Substitutions in a minibinder against a DUF2019 domain-containing protein

The binder covers a mostly helical surface of a DUF2019 domain-containing protein from Aurantimonadaceae, where aromatic side chains and a methionine lie among charged and polar groups. All structures and effects on binding described here are computed predictions, not measurements.

Target sequence: MSSLSLKHLDSATVEELLEDYIRVSLRQHDFSLDGDFHAFNATVPRQIALEAELKRRDGDQRRALLRLFDHPKMQVQLNAARATRSAAPEASRRKLQEIAESRYYPMAADAGMSLHAWDQGIWKPD

Starting binder, 76 residues: MEKLYKQTSQFLKDNPDASVSEKRKALMEILKSNGKSKAAKFIESLPDQTADDLKQIFKIFGTGNSLAFNDALALD

Predicted starting complex, target first:
Amino acid sequence: MSSLSLKHLDSATVEELLEDYIRVSLRQHDFSLDGDFHAFNATVPRQIALEAELKRRDGDQRRALLRLFDHPKMQVQLNAARATRSAAPEASRRKLQEIAESRYYPMAADAGMSLHAWDQGIWKPD
Amino acid sequence: MEKLYKQTSQFLKDNPDASVSEKRKALMEILKSNGKSKAAKFIESLPDQTADDLKQIFKIFGTGNSLAFNDALALD
């Protein structure tokens, strides 16, 4: 299945959205380890669009991302944990704490900063 | 943003023995000089952390980006 365009997300199944979310996250994983912030930042609009479409689905299908907590690539885990902060706050927080304690950098530091922003009210539930 | 990352990377290169306190202060000043004063306050407010955690936060700013960093930058 090819990558979805932004204008076709509303016709995708939840499974297709998750597959695309994994592809985006895998690219981010490599860019983060390489320090390629331009390439990393170029992926962010698609990640946001995928999360917004999942949120729009009945029952807030961001919860479907909980299945990615066991993915072998840390960026996939991190993205899923952050994206479920509102829809599954207890599971999200537990996973972010796990990533932060893993010392798998740079994702562990990003998880720790995510928890801090949450605790300080800088990031607010949506 | 490229200027911000180059400045943080250059600081680490020039100051390999910088303490956690010195790294935090430097990152705050770099952020302020780039118009990111609220992000600098976010960095200031981070709890005391091991040197490893703050070193890695500094490296994220200098060699990559993170989604939590985007949360902080959005304040500015």
């Amino acid at each position: 299945m090819s990558s979805l365009s932004l204008k076709h997300l509303d016709s995708a199944t939840v499974e297709e959205l998750l597959e695309d979310y994994i592809r985006v996250s895998l690219r981010q994983h490599d860019f983060s380890l390489d320090g390629d912030f331009h390439a990393f930042n170029a992926t962010v609009p698609r990640q946001i669009a995928l999360e917004a479409e999942l949120k729009r689905r009945d029952g807030d299908q961001r919860r479907a991302l909980l299945r990615l907590f066991d993915h072998p690539k840390m960026q996939v885990q991190l993205n899923a944990a952050r994206a479920t902060r509102s829809a599954a706050p207890e599971a999200s927080r537990r996973k972010l704490q796990e990533i932060a304690e893993s010392r798998y950098y740079p994702m562990a530091a990003d998880a720790g900063m995510s928890l801090h922003a949450w605790d300080q009210g800088i990031w607010k539930p949506d | 943003m490229e200027k911000l990352y180059k400045q943080t990377s250059q600081f680490l290169k020039d100051n390999p023995d910088a303490s956690v306190s010195e790294k935090r202060k430097a990152l705050m000043e770099i952020l302020k000089s780039n118009g990111k004063s609220k992000a600098a306050k976010f960095i200031e407010s981070l709890p005391d952390q091991t040197a490893d955690d703050l070193k890695q936060i500094f490296k994220i700013f200098g060699t990559g980006n993170s989604l939590a960093f985007n949360d902080a930058l959005a304040l500015d």

Target residues are always marked as such; all others are the binder's. Initially, helix 1 touches target F37, helix 3 lies against target H116, and helix 4 runs past target Y105. Helix 5 meets target D110 and R82. Each candidate is made from the best design so far.

(1) Substituting S to T at position 45, P to Y at 47, D to N at 52 and N to L at 70 severely compromises predicted affinity. S45 hydrogen-bonds to target H116, and P47 rests against the same ring. The candidate cannot be placed reliably, but replacing the rigid proline may unsettle the loop beside this histidine.

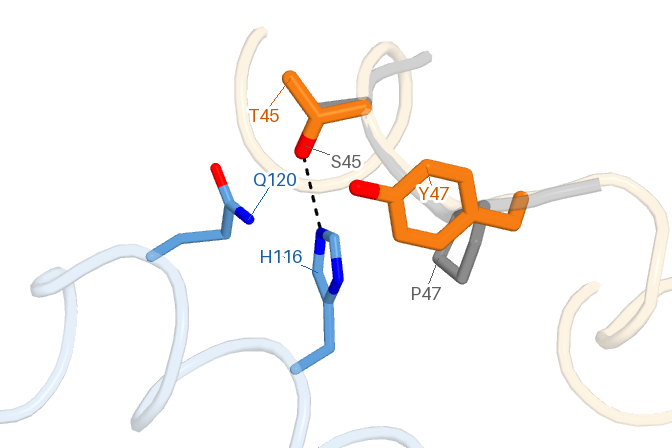
S to T at position 45 and P to Y at 47 near target H116, with old side chains gray, new ones orange and target residues blue. Throughout, dashed lines are the polar contacts of just the one model drawn; the text follows the consensus of the predictions, so the two can differ.

(2) For Y to F at position 5, D to N at 52, S to T at 66 and L to I at 67, predicted affinity declines. S66 and the L67 backbone originally hydrogen-bond to target D110. Side chains that branch next to the backbone could distort this arrangement, though the new binding mode is uncertain.

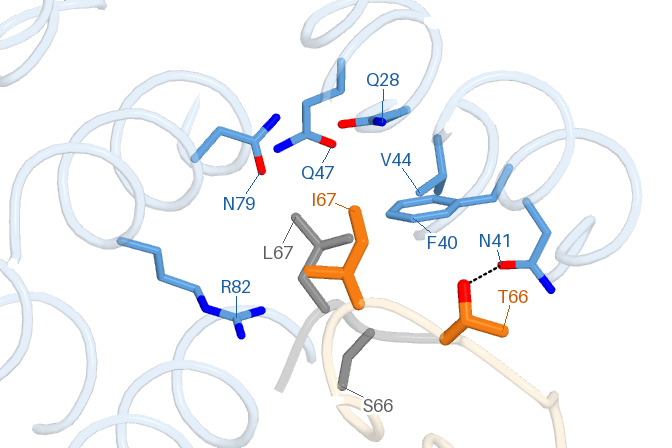
L to I at position 67 and S to T at 66, with target F40 and R82.

(3) With M to P at position 1, T to V at 50 and A to I at 51, predicted affinity improves. On helix 4, V50 reaches target G112, whereas threonine had no stable partner; P1 and I51 make no lasting contact. Glycine leaves room on a helix surface that valine may fill. The binder also shifts, bringing Q49 and D53 against target R103 and breaking the bond from D53 to target Y105, so the cause is not isolated. All three substitutions are carried forward.

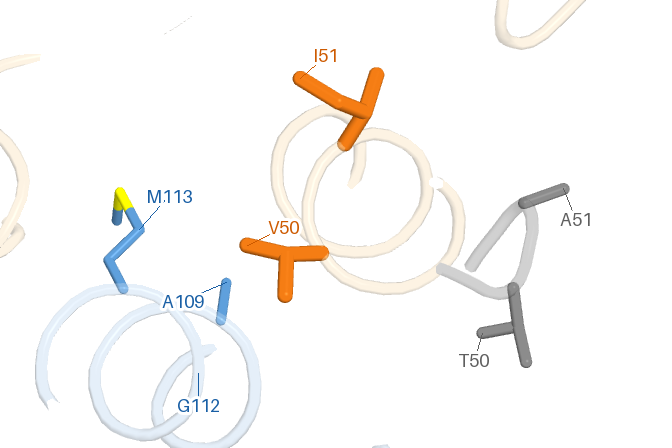
T to V at position 50 and A to I at 51 near target G112, with the old binder overlaid on the new pose.

(4) Judged against the best design so far, the candidate with S to D at position 45, Q to M at 56, G to M at 64 and D to Y at 71 has a far looser predicted hold. No dependable complex emerges. Tyrosine cannot keep the salt bridge from D71 to target R82, and losing glycine may strain the loop before helix 5.

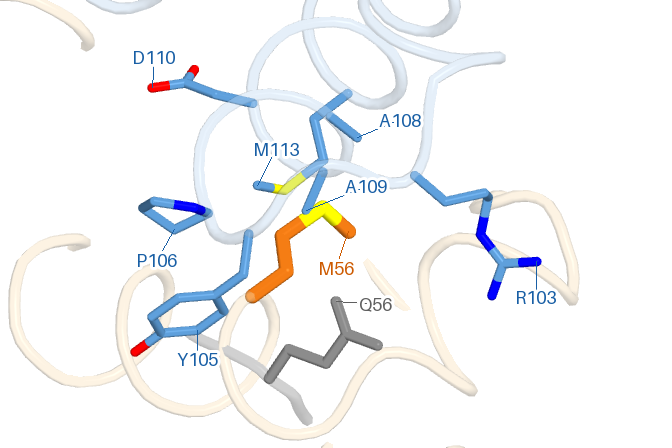
Q to M at position 56 near target Y105, overlaid on the earlier pose.

(5) Substituting Y to I at position 5, L to Y at 54, Q to F at 56 and L to V at 75 greatly weakens predicted binding. L54 lies against target M113, and Q56 against target Y105. Two new rings may crowd this face of helix 4, although their placement is unresolved.

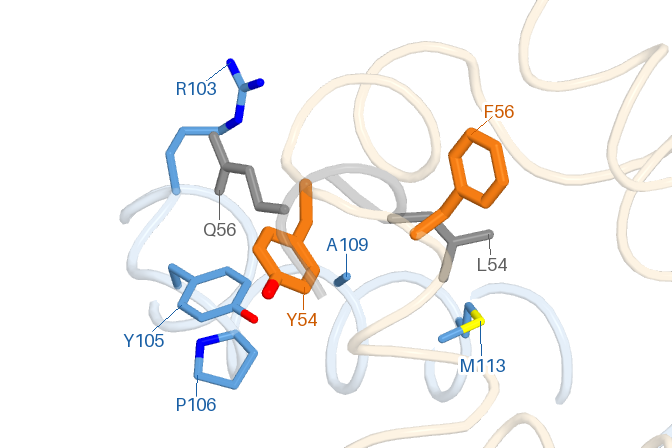
Q to F at position 56 and L to Y at 54 near target Y105 and M113, overlaid on the earlier pose.

(6) For D to E at position 52, D to S at 53 and F to Y at 69, computed affinity falls below the best design so far. Both aspartates form salt bridges with target R103; E52 has no stable partner, and S53 touches target Y105 instead. Y69 only grazes target M113, where F69 sat closely. Lost charge pairing plausibly contributes, and the glutamate suggests that geometry matters alongside charge.

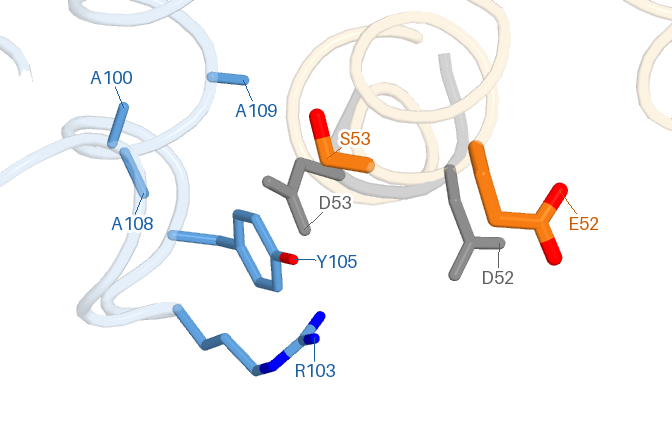
D to S at position 53 and D to E at 52, with target R103 and Y105.

(7) With V to D at position 50, L to V at 54 and A to S at 68, expected affinity worsens sharply. No reliable pose results. V50 covers target G112, and A68 fits against target D110 and M113, so polar replacements may shed water without gaining compensating bonds.

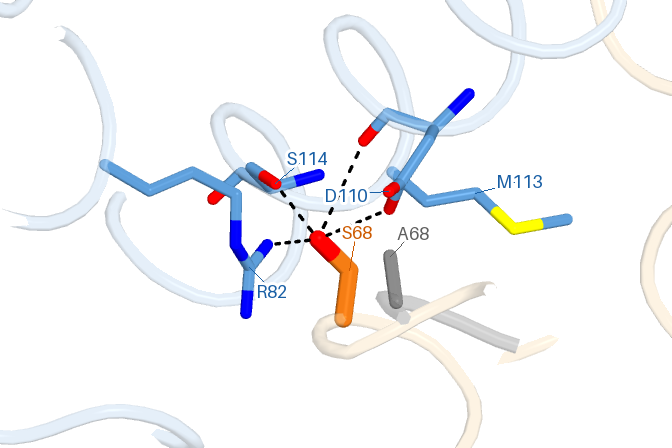
A to S at position 68, with target D110 and M113.

(8) Against the best design so far, Y to D at position 5, Q to M at 56 and L to Q at 67 give a looser modelled hold. The three positions lose their respective contacts with target F37, Y105 and F40, and Q67 merely brushes target Q47 and R82. Reduced packing against these aromatic rings probably explains the decline.

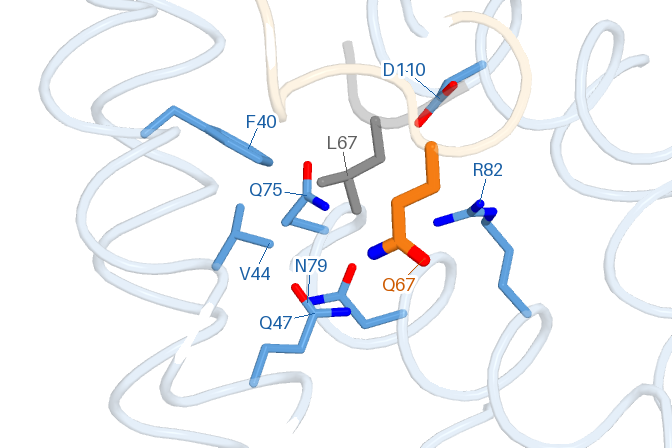
L to Q at position 67, with target F40, Q47 and R82.

(9) Substituting F to D at position 42, L to I at 67 and A to M at 68 strongly compromises predicted affinity. F42 on helix 3 spans target M113, H116, A117 and I122, a largely nonpolar patch ill suited to a carboxylate. Methionine may also overfill the alanine's space, but no trustworthy structure distinguishes these explanations.

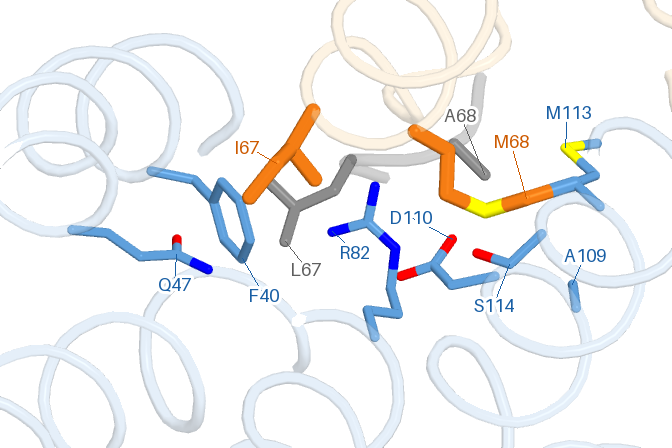
L to I at position 67 and A to M at 68, with target F40, D110 and M113.

(10) For L to F at position 27, Q to R at 49, I to T at 57 and I to Q at 60, predicted affinity improves greatly. Like Q49, R49 rests against target R103, but it also hydrogen-bonds to the backbone of target A100 and E101. Arginine's reach and multiple donors may outweigh the repulsion between like charges. Q60 meets target Y105 where isoleucine had no stable contact, T57 retains only target P106, and F27 makes no lasting contact. D53 also regains its hydrogen bond to target Y105. All four substitutions are carried forward, their separate contributions unknown.

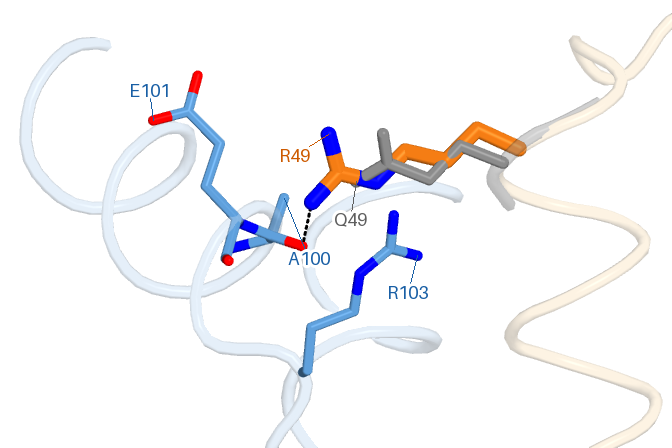
Q to R at position 49, with target A100, E101 and R103.

(11) With P to M at position 1, R to Q at 49, Q to I at 60 and D to E at 71, computed affinity drops steeply. Q49 keeps the bond to target A100 but loses target E101, and I60 scarcely reaches target Y105. M1 and E71 preserve their predecessors' contacts, which points toward the helix 4 reversions, although N65 also loses its bond to target N41.

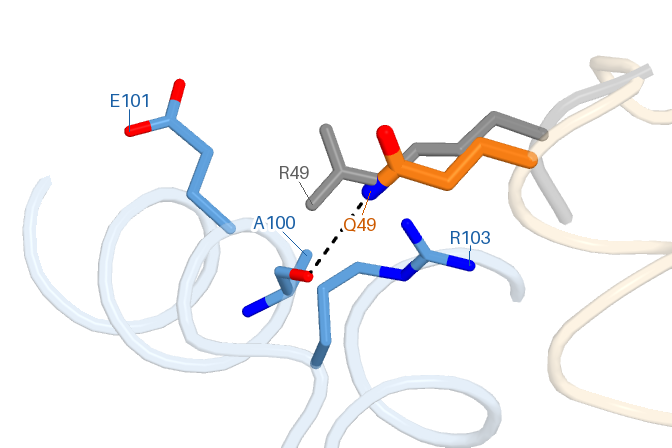
R to Q at position 49, with target A100, E101 and R103.

(12) Relative to the best design so far, I to V at position 43, T to P at 63 and N to L at 70 leave the predicted hold much looser. Position 63 leaves target G35, and L70 trades a hydrogen bond with target N41 for contact with target M113. N65 releases target N41 too. Added nonpolar contact apparently fails to offset these losses.

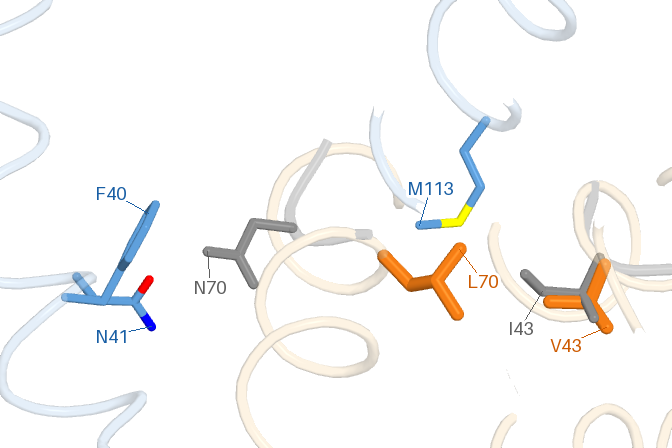
N to L at position 70 and I to V at 43, with target N41 and M113.

(13) Substituting E to T at position 2, F to D at 42, I to V at 43 and S to Q at 45 severely reduces expected affinity. The binding mode is unresolved. Aspartate again replaces the ring at 42, and glutamine may be too long to reproduce serine's hydrogen bond to target H116.

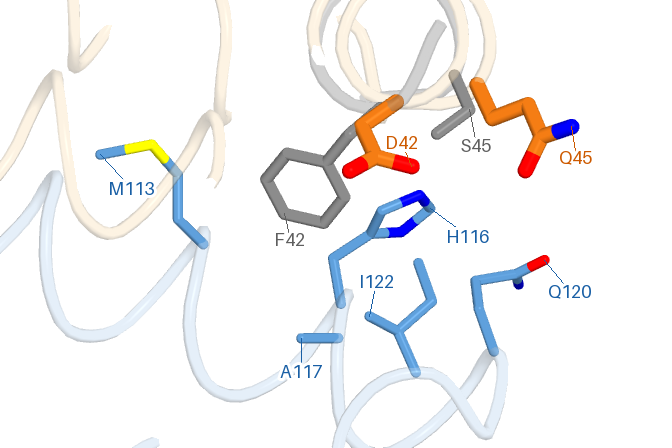
F to D at position 42 and S to Q at 45 near target M113 and H116, overlaid on the earlier pose.

(14) For D to A at position 53, L to I at 54 and F to V at 61, the prediction is a large decline in affinity. A53 stays in contact but can neither pair with target R103 nor hydrogen-bond to target Y105. V61 loses the ring's contacts with target L33, Y105 and P106. Closer contact between I54 and target M113 seems insufficient compensation.

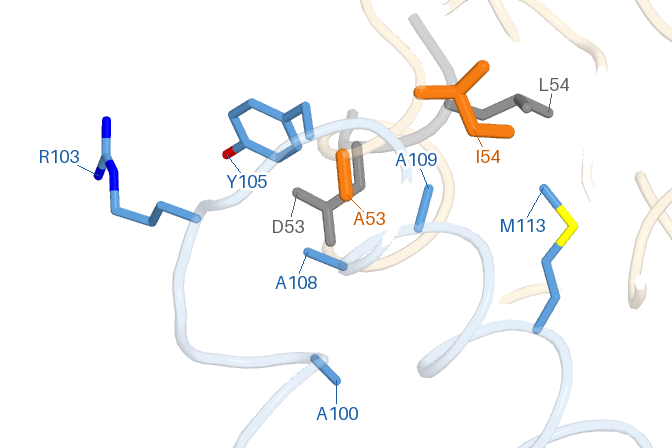
D to A at position 53 and L to I at 54, with target R103, Y105 and M113.

(15) With S to N at position 66, F to R at 69 and D to A at 71, modelled affinity worsens greatly. N66 leaves target D110, position 69 moves from target M113 to target F37, and A71 forfeits the salt bridge to target R82. The binder shifts, and new contacts from N70, L73 and A74 appear to be poor replacements.

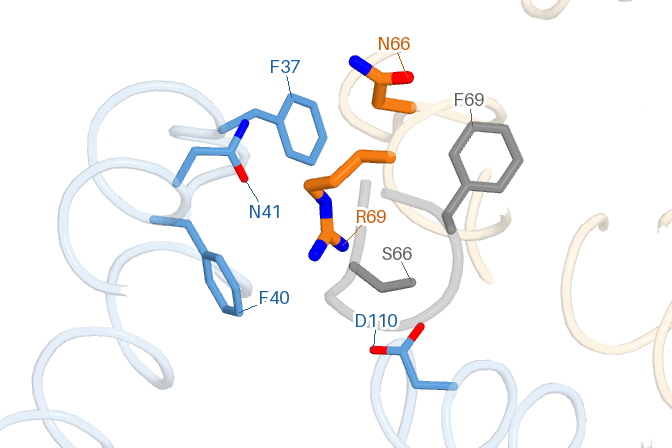
F to R at position 69 and S to N at 66 near target F37 and D110, with the old binder overlaid on the new pose.

(16) Judged against the best design so far, L to Y at position 54, N to R at 65 and D to S at 71 give a far weaker predicted hold. The candidate has no dependable placement. Serine removes the charge facing target R82, and arginine may not fit where N65 bonds to target N41.

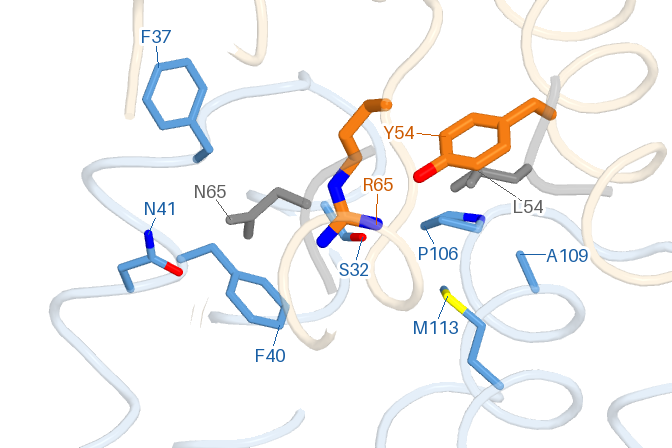
N to R at position 65 and L to Y at 54 near target N41 and M113, overlaid on the earlier pose.

(17) Substituting Q to A at position 56, F to M at 61, N to D at 65 and S to N at 66 heavily compromises computed affinity. The new contacts are uncertain. Two partners of target Y105 change together, and D65 may bring unfavorable charge to a loop bordering target D110.

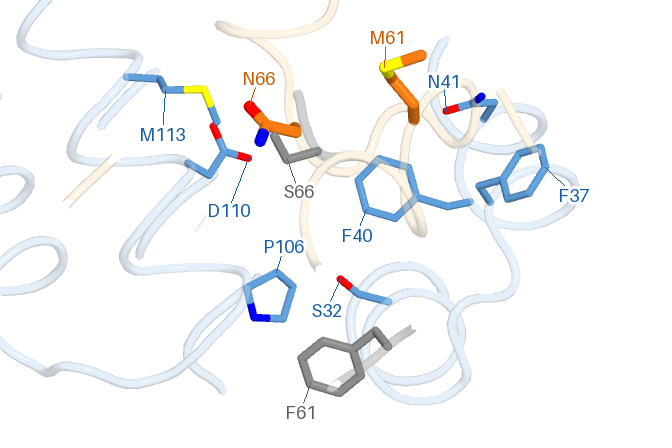
S to N at position 66 and F to M at 61 near target P106 and D110, overlaid on the earlier pose.

(18) For L to I at position 46, F to D at 61 and F to W at 69, predicted affinity falls far below the best design so far. No reliable complex is obtained. Aspartate probably suits the nonpolar site beside target L33 and P106 poorly, while the other substitutions reshape two side chains covering target M113.

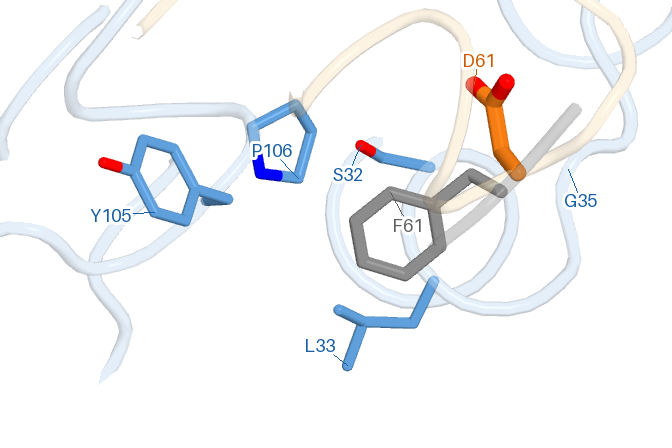
F to D at position 61, with target L33, Y105 and P106.

(19) With R to Q at position 49, V to T at 50, I to V at 51 and Q to I at 60, expected affinity is much worse. T50 still touches target G112, but Q49 lacks the bond to target E101, I60 moves to target M113, and D53 leaves target Y105. As in candidate 11, the paired reversions at 49 and 60 are plausible but unisolated causes.

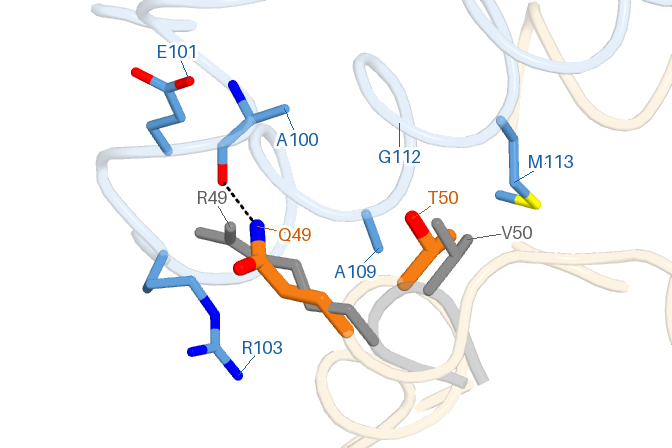
R to Q at position 49 and V to T at 50, with target E101, R103 and G112.

The best design overall is candidate 10, predicted to bind far better than the start. It carries P1, V50 and I51 from candidate 3, together with F27, R49, T57 and Q60, and its interface is modelled with confidence.

Final sequence: PEKLYKQTSQFLKDNPDASVSEKRKAFMEILKSNGKSKAAKFIESLPDRVIDDLKQTFKQFGTGNSLAFNDALALD

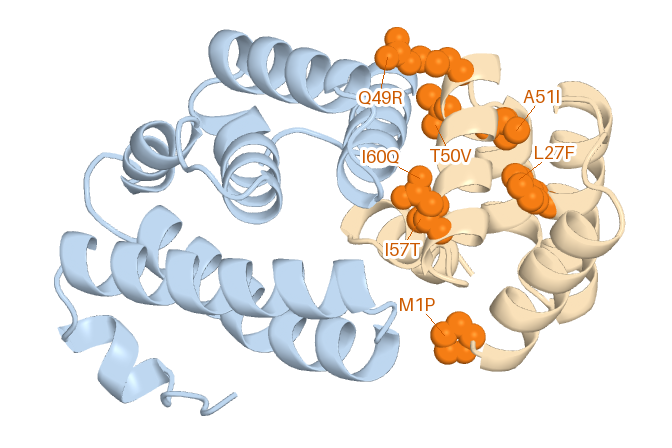
The final complex, with the target pale blue, the binder pale orange and side chains that differ from the start as orange spheres.

The predictions favor nonpolar cover around target G112, M113 and H116, supplied by aromatic F42 and F69, aliphatic L46 and V50, and small A68. Elsewhere, Y5 meets target F37, the F61 ring spans target L33, Y105 and P106, and L67 lies against target F40.

They also favor well-placed polar groups: a long donor at 49 for the backbone of target A100 and E101, carboxylates at 53 and 71 for target R103 and R82, and glutamines at 56 and 60 beside target Y105. Short polar side chains link position 45 to target H116 and positions 65 and 70 to target N41, while the backbone at 67 and 68 engages target D110.

Because substitutions always come in groups, preferences at single positions remain inferences. With that limit, the predictions argue against charge at 42, 50, 61 or 69, extra bulk at 54 or 68, removal of the carboxylates at 53 or 71, and reshaping of the loop leading into helix 5.